Designing a minibinder against mercuric reductase

The target is mercuric reductase, or possibly one domain of it. The binding site lies across a face of beta strands and the loops and helical surface beside them. All structures and effects on binding described here are computed predictions, and none has been measured.

Target sequence: MSTVTTLGVTGMTCANCVAHVTEELEKIDGVEQVMTVLEEGGESEVTVFSDEPLDEDALRAAVAEAGDDYAVASVEIQPDALAAQQAEQAPARQAAHDHAARDGDAG

Starting binder sequence: SEEEKRKAREKMAIISRIMAKLRRKILEKALKGGGKEAEEEIKVLMEELEKALKFFEKLRKLL

Here is the predicted structure of the unmutated complex.
């Protein structure tokens, strides 16, 4: 069973920020690897690899421990096909509906 | 074991997507140019890419 958790984290601006978030996430039992796609000035994508599903509260606490200015904007836990349903916090399909309406009315 | 190999393949697929995102961002930042902020961000992205490659290689050895 493989678990991948994707966090949207805002407020990260440099290598030190990435290192701190990584350190705190690695302290969570079961974390195998943390990878960050830094987006300065936006929502960075932090991916946590673990063999077990992680507790969302533990993930949020780790980010909070890393620094006062960081905020978790989203959490998606995808251990496999069975857990794909838990990625509802940012439903891309509903955003597509909004974009279509905007495209037709923005003129 | 087969389960461990399956887990490794799943992780490797995800890592491949992350590496593609990192490479794309690095290229975009490099092409647009920018001051010290862009250079610093590129360095972070490159370090994460190297870490991703090492983890990918580690998992590949389990297969």
């Amino acid at each position: 069973m493989s678990t991948v958790t994707t966090l949207g984290v805002t407020g990260m601006t440099c290598a030190n920020c990435v290192a701190h978030v990584t350190e705190e996430l690695e302290k969570i039992d079961g974390v195998e690897q943390v990878m960050t796609v830094l987006e300065e000035g936006g929502e960075s994508e932090v991916t946590v690899f673990s063999d077990e599903p992680l507790d969302e509260d533990a993930l949020r606490a780790a980010v909070a421990e890393a620094g006062d200015d960081y905020a978790v904007a989203s959490v998606e836990i995808q251990p496999d096909a069975l857990a794909a349903q838990q990625a509802e916090q940012a439903p891309a399909r509903q955003a597509a509906h909004d974009h279509a309406a905007r495209d037709g009315d923005a003129g | 074991s087969e389960e461990e190999k399956r887990k490794a393949r799943e992780k490797m697929a995800i890592i491949s997507r992350i590496m593609a995102k990192l490479r794309r961002k690095i290229l975009e930042k490099a092409l647009k140019g920018g001051g010290k902020e862009a250079e610093e961000e590129i360095k972070v992205l490159m370090e994460e890419l190297e870490k991703a490659l090492k983890f990918f290689e580690k998992l590949r050895k389990l297969l």

The binder has 63 residues and meets the target with two helices. Binder I14, I15, I18, A52 and F55 cover a nonpolar patch around target M35 and F49, while binder L22, V44 and L45 gather around target V37 and L38. Every mutation is in the binder, and each variant is compared with the parent sequence, meaning the best design so far.

Is the combination of A13R, E41D and E48Q affinity-enhancing, affinity-reducing or affinity-neutral? It is predicted to be affinity-neutral, so the parent sequence stays. Binder Q48 keeps glutamate's hydrogen bond to the backbone of target T36, suggesting that this contact needs no charge. The shorter D41 loses contact with target L38 but still holds a negative charge near target E40. Binder position 13 has no lasting contact in either form.

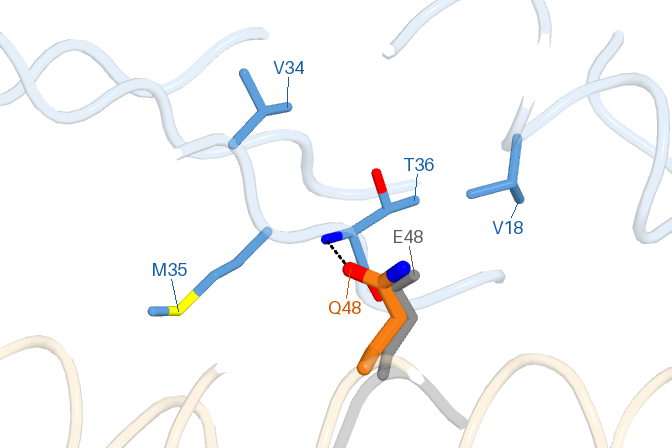
E48Q beside target V18, V34, M35 and T36, with the old side chain gray, the new one orange and target residues blue. Each close-up shows one of several predicted models, with close polar atoms joined by dashes; the text counts only contacts that most of the models share.

Would you expect E40L, L45V and F55Y to destabilise the complex? No, its predicted stability stays about the same, and the mutations are set aside. Binder Y55 keeps the ring's contacts with target E32, Q33, M35 and F49 and adds a hydrogen bond to E32. Binder V45 no longer reaches target L38, and L40 loses a faint contact with target A15. Gains and losses may cancel, or each may matter little.

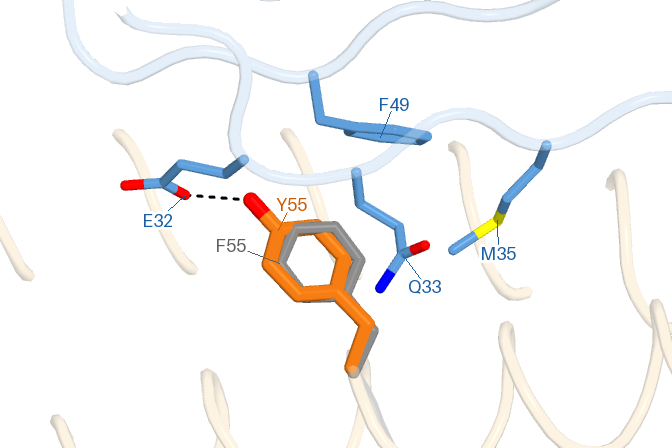
F55Y among target E32, Q33, M35 and F49, with the old binder laid onto the new pose.

Does I15V strengthen binding to the target? No, predicted binding stays about the same, and I15 is retained. Valine rests against target M35 and F49 just as isoleucine does, so a slightly smaller branched side chain appears sufficient here.

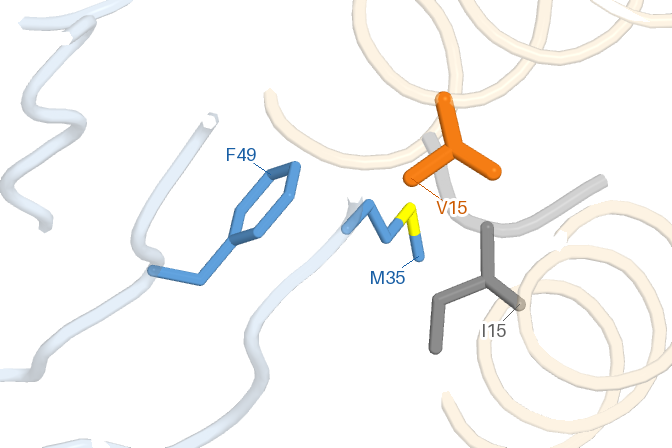
I15V next to target M35 and F49.

Does the K21N variant lose or gain affinity relative to the parent sequence? Neither is predicted, and K21 stays. The binder's lysine lies along target E45 and forms a salt bridge with it, whereas asparagine makes no lasting contact. That ion pair seems to contribute little, perhaps because water competes for both charges.

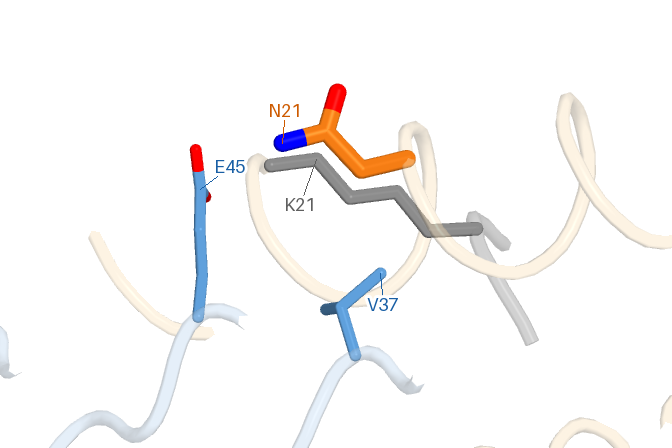
K21N near target V37 and E45.

Do E40Q, E48Q and A52K leave the target bound more firmly than the parent sequence does? No, it is predicted to be held far less firmly, and the variant is dropped. Binder K52 still touches target M35 and now hydrogen bonds to the backbone of target T36, while binder Q48 loses its own bond there. Binder Q40 and V44 lose touch with target A15. Since E48Q is tolerated in an earlier combination, crowding by the long lysine is a plausible cause, though it is not tested alone.

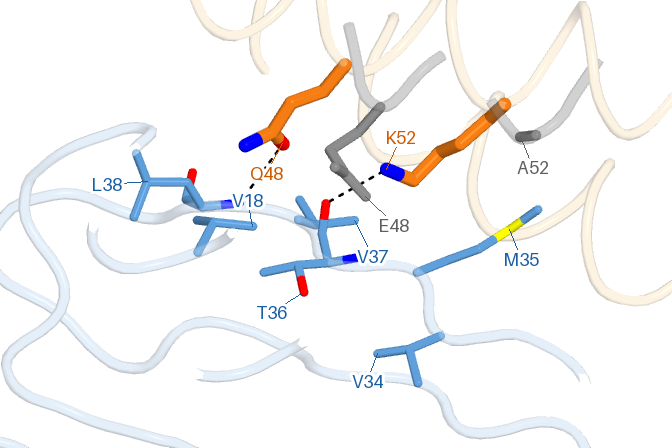
E48Q and A52K with target V18 and the stretch from V34 to L38.

How would you categorise the effect of E41H, L45A and E48Y on affinity? It is computed to be neutral, and none is kept. Binder Y48 trades the backbone bond at target T36 for a hydrogen bond to target T22 and contact with V18 and M35. Binder H41 removes the like-charge pairing with target E40, but A45 falls short of target L38, and binder F55 leaves target M35. These changes may offset one another.

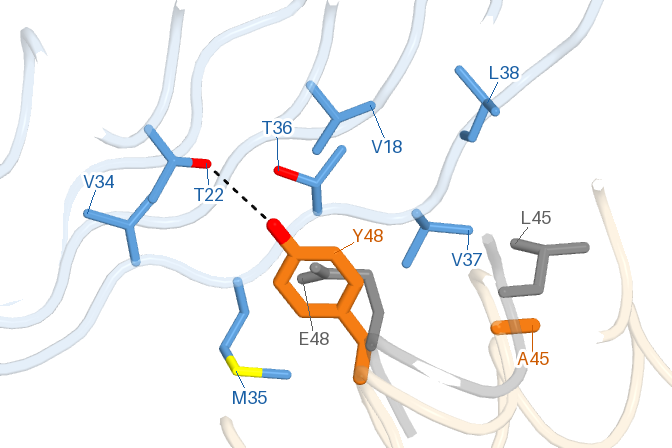
E48Y and L45A with target V18, T22 and the stretch from V34 to L38.

Is E40A likely to destabilise the complex? No, modelled stability is about the same, and the parent sequence stands. Binder E40 only grazes target A15, and alanine makes no lasting contact, so there is apparently little to lose.

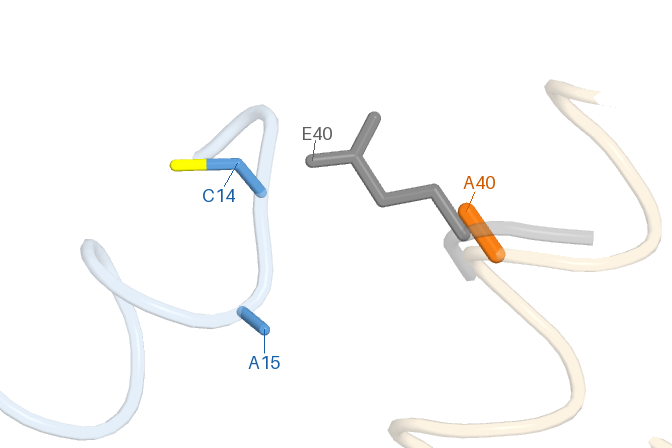
E40A near target C14 and A15.

Does K25D make binding stronger? No, predicted binding is about the same, and K25 stays. The binder gives up contact with target V37 and a salt bridge with target E39, placing a like charge near E39 instead. Tolerance of this reversal suggests that the pairing with this loop residue carries little weight.

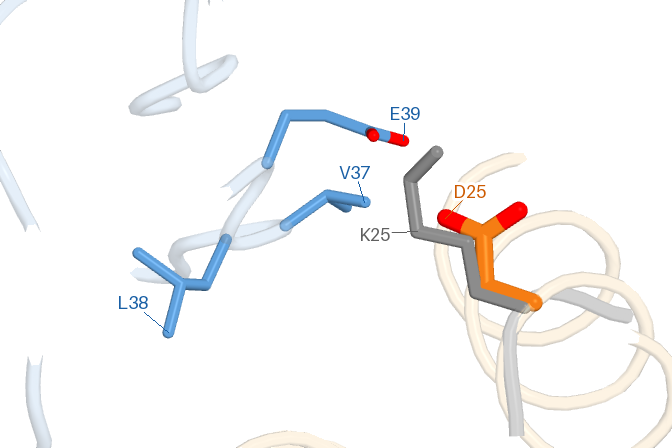
K25D beside target V37, L38 and E39.

Is affinity gained or lost with F55L? The prediction shows neither, and F55 remains. Leucine keeps the contacts with target Q33 and M35 but loses those with target E32 and F49. Nonpolar cover for M35 may be enough, as phenylalanine, tyrosine and leucine all provide it.

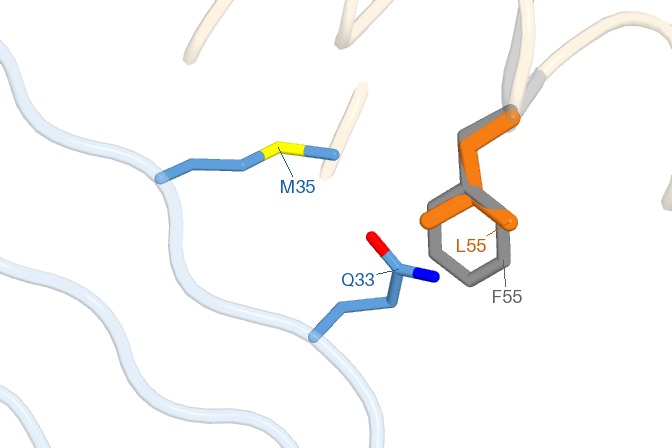
F55L against target Q33 and M35, with the old binder laid onto the new pose.

Is the target held more firmly with E40D? No, it is predicted to be held about as firmly, and the mutation is set aside. Aspartate loses the glancing contact with target A15, as alanine does, which again suggests that binder position 40 is peripheral.

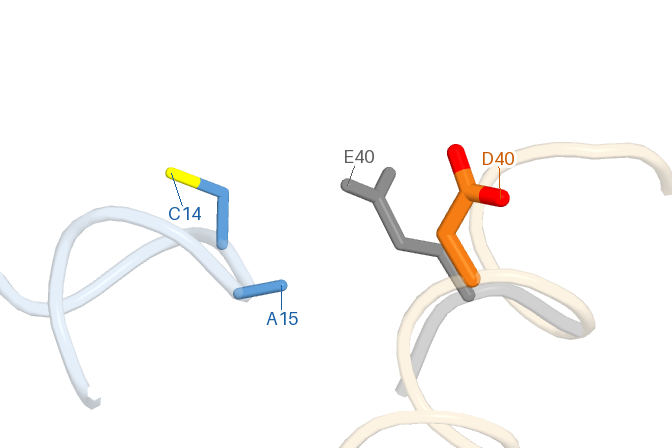
E40D near target C14 and A15.

Would you class E10F as affinity-enhancing, affinity-reducing or affinity-neutral? It is predicted to be affinity-enhancing, and this variant becomes the parent sequence. Binder E10 only brushes target S2, whereas phenylalanine settles against target V4, Q78 and P79. Binder K11 also gains a hydrogen bond to the backbone of target S50. The ring probably helps by burying valine and proline surface, extending the nonpolar interface from the strands to a neighbouring loop.

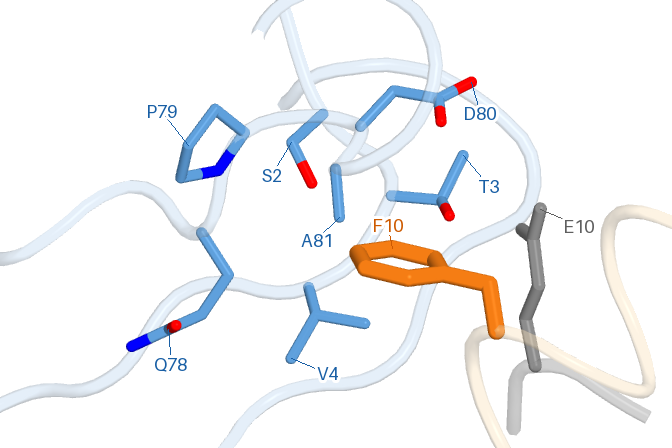
E10F with target S2, T3, V4, Q78, P79, D80 and A81.

Should L45N be expected to destabilise the complex? No, computed stability stays about the same, and L45 is retained. Asparagine keeps leucine's contact with target L38 and adds a hydrogen bond to its backbone. Binder E40 gains contacts with target C14 and A15, while binder K11 loses its bond to target S50. The new contacts may compensate for the reduced nonpolar surface.

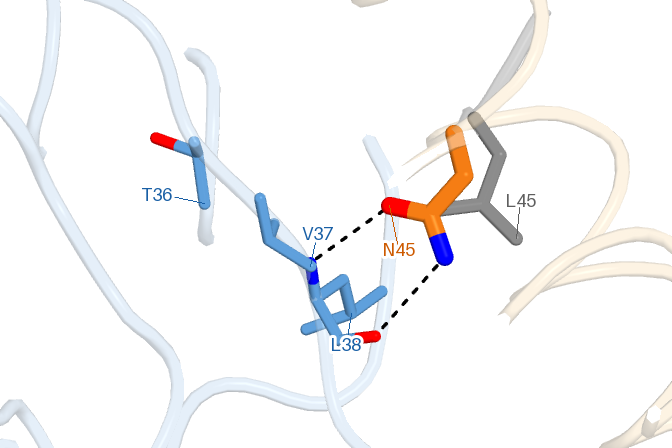
L45N beside target T36, V37 and L38.

Does I18V strengthen the binder's hold on the target? No, predicted binding is about the same, and I18 stays. Isoleucine spans target M35, T47 and F49, while valine reaches only M35. Other binder residues still cover target F49, which may explain why a smaller nonpolar side chain suffices.

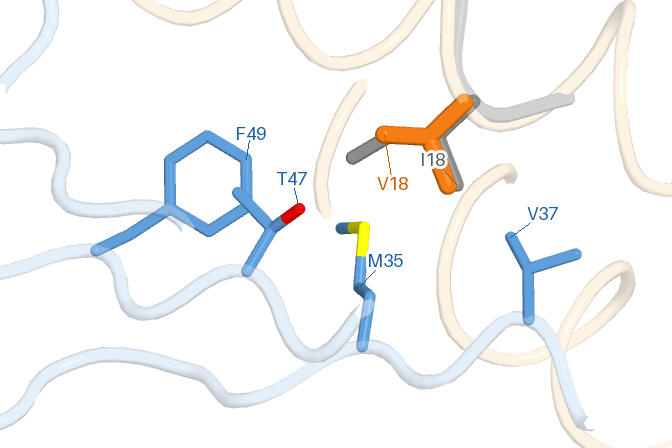
I18V with target M35, V37, T47 and F49.

Does a variant with K7R, E39R and E41I lose or gain affinity? It is predicted to gain affinity, and all three mutations enter the parent sequence. Binder I41 offers target L38 a nonpolar partner and removes a negative charge near target E40, which now forms a salt bridge with binder K29. Binder R7 only skims target D51, as lysine does, and position 39 has no lasting contact before or after. Less repulsion from this acidic target may help, but no mutation is isolated, and the earlier variant containing E41H makes the same bridge without a gain.

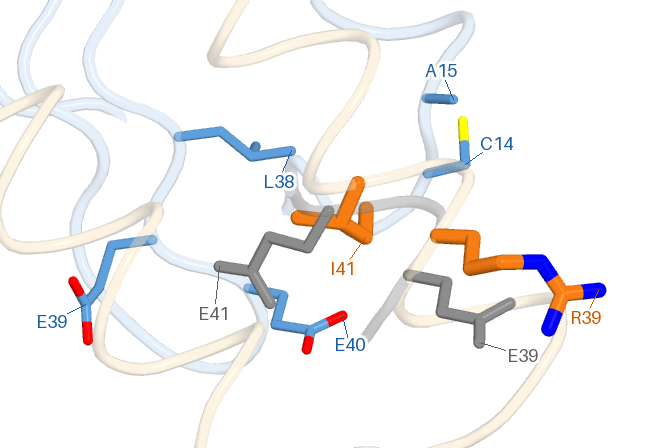
E41I and E39R with target C14, A15, L38, E39 and E40.

With K11L, K21L and E48K, is the target bound more firmly than by the parent sequence? No, far less firmly according to the prediction, and the variant is discarded. Binder L11 keeps contact with target F49 but loses the salt bridge to E32 and the backbone bond to S50. Binder L21 loses the bridge to target E45, and K48 leaves target V18 and T36 to bond with T22. Binder F10 also slips off target Q78 and P79. Since K21N is tolerated, positions 11 and 48 are the likelier causes, though the effects cannot be separated.

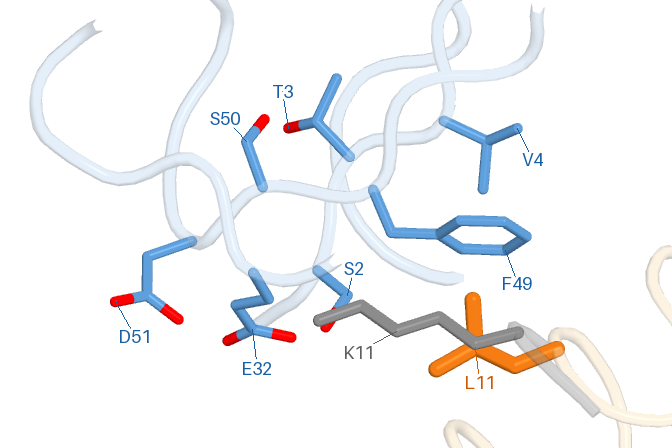
K11L among target S2, T3, V4, E32, F49, S50 and D51.

Does F10R count as enhancing, reducing or neutral for affinity? It is predicted to be affinity-reducing, so F10 stays. The ring lies against target V4, Q78, P79 and D80, whereas arginine makes only slight contact with target D80 and A84. The salt bridge to target D80 passes from binder R6 to R7. Both glutamate and arginine fare worse than phenylalanine, suggesting that this spot rewards nonpolar contact over either charge.

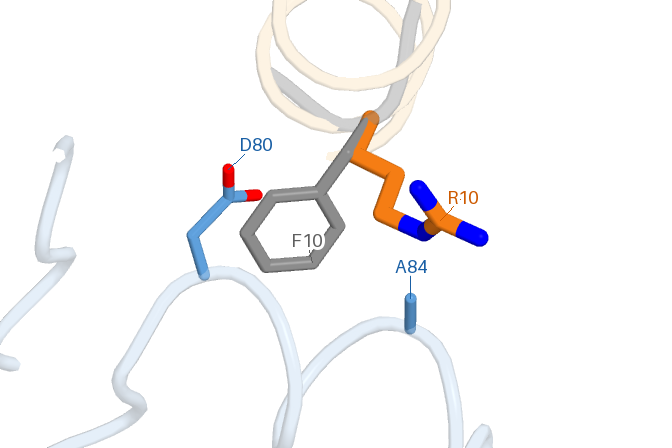
F10R near target D80 and A84, with the old binder laid onto the new pose.

Would you expect I14F, I18Q and A52I to make the complex less stable? Yes, it is predicted to be greatly destabilised, and none is kept. Binder F14 retains contact with target V4, F49 and Q78. Binder Q18 leaves target T47 and F49 and hydrogen bonds to E45, while the bulkier binder I52 reaches target F49 as well as M35. Binder I15 and F55 both lose target M35. Added bulk and polarity probably disturb the central fit, although no one mutation can be blamed.

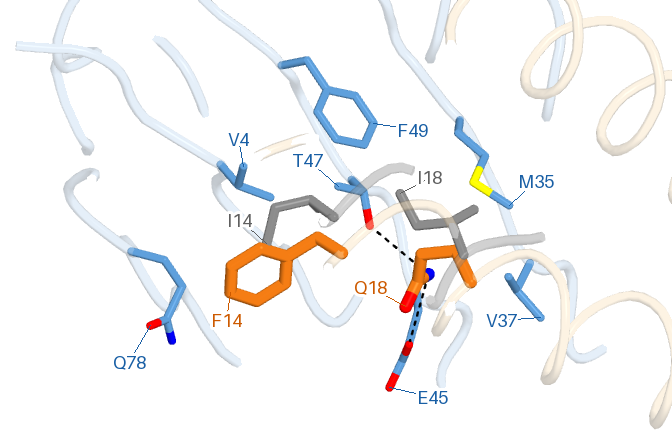
I14F and I18Q with target V4, M35, V37, E45, T47, F49 and Q78.

Does L45N strengthen binding when made in the current parent sequence? No, predicted binding gets weaker, and L45 stays. Asparagine again keeps contact with target L38 and bonds to its backbone, so these contacts do not explain why a previously neutral mutation now has a cost. The parent has since acquired R7, R39 and I41, suggesting that tolerance at position 45 depends on the surrounding sequence.

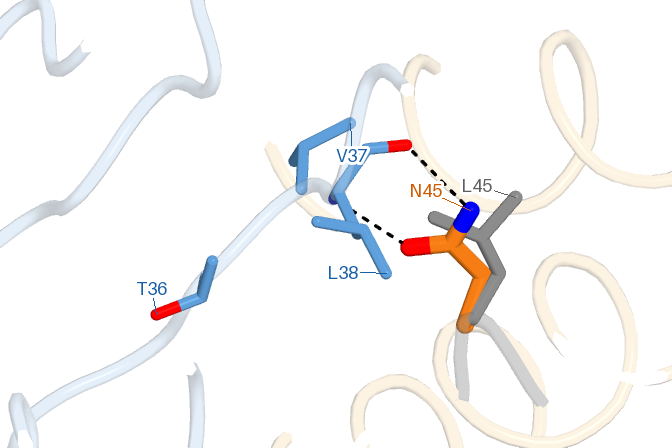
L45N beside target T36, V37 and L38, with the old binder laid onto the new pose.

Do I14V, K29L and L31E together bring a gain or a loss of affinity? A loss is predicted, and the parent sequence is retained. Binder V14 still touches target F49 but no longer reaches V4 or Q78, and binder L29 cannot form the salt bridge with target E40. Binder position 31 has no lasting contact either way. Either loss could matter, as could the more negative charge facing an acidic target.

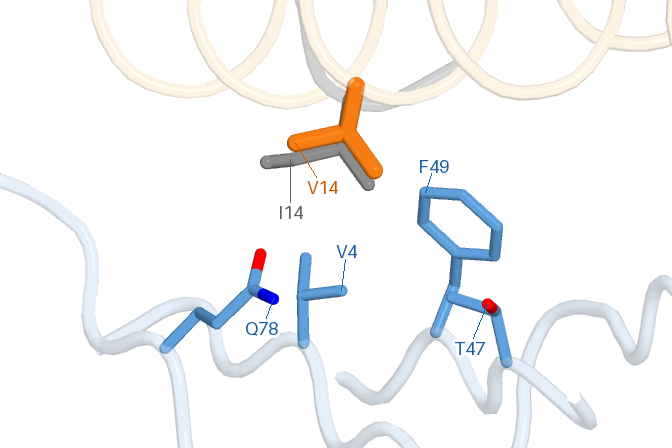
I14V with target V4, T47, F49 and Q78.

The best design overall carries K7R, E10F, E39R and E41I, and it is predicted to bind far better than the starting design.

Final binder sequence: SEEEKRRARFKMAIISRIMAKLRRKILEKALKGGGKEAREIIKVLMEELEKALKFFEKLRKLL

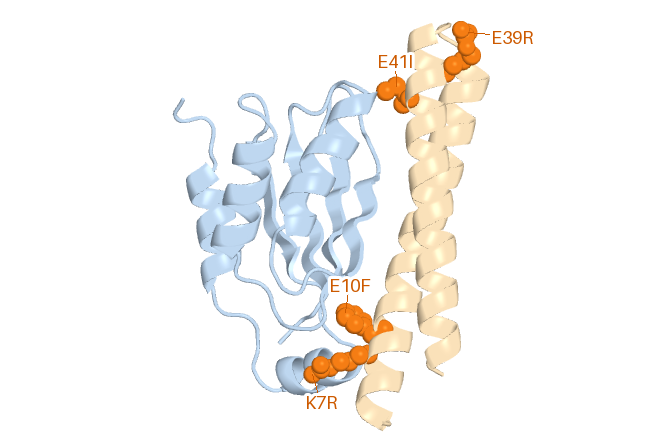
The final complex, with the target pale blue, the binder pale orange and side chains that differ from the start as orange spheres.

The predictions favor a binder with a closely fitted nonpolar centre, where positions 14, 15, 18, 52 and 55 cover target M35 and F49. Valine at 15 or 18 and leucine at 55 are each tolerated. Phenylalanine at binder position 10 extends this surface to target V4, Q78 and P79, and is the only gain traced to one mutation. Near target L38, the favored design has isoleucine at 41 and leucine at 45.

Around that centre, it sets binder R6, K11 and K29 against target D80, E32 and E40 respectively, and binder E48 bonds to the backbone of target T36. The salt bridges from binder K21 and K25 each appear dispensable, and binder position 40 accepts varied side chains. The predictions argue against a charge at position 10 and against asparagine at 45 in the final background. With less certainty about individual causes, they also disfavor combinations that enlarge A52, make position 18 polar, remove the polar contacts of 11, 21 and 48 together, or shorten I14 while giving up K29.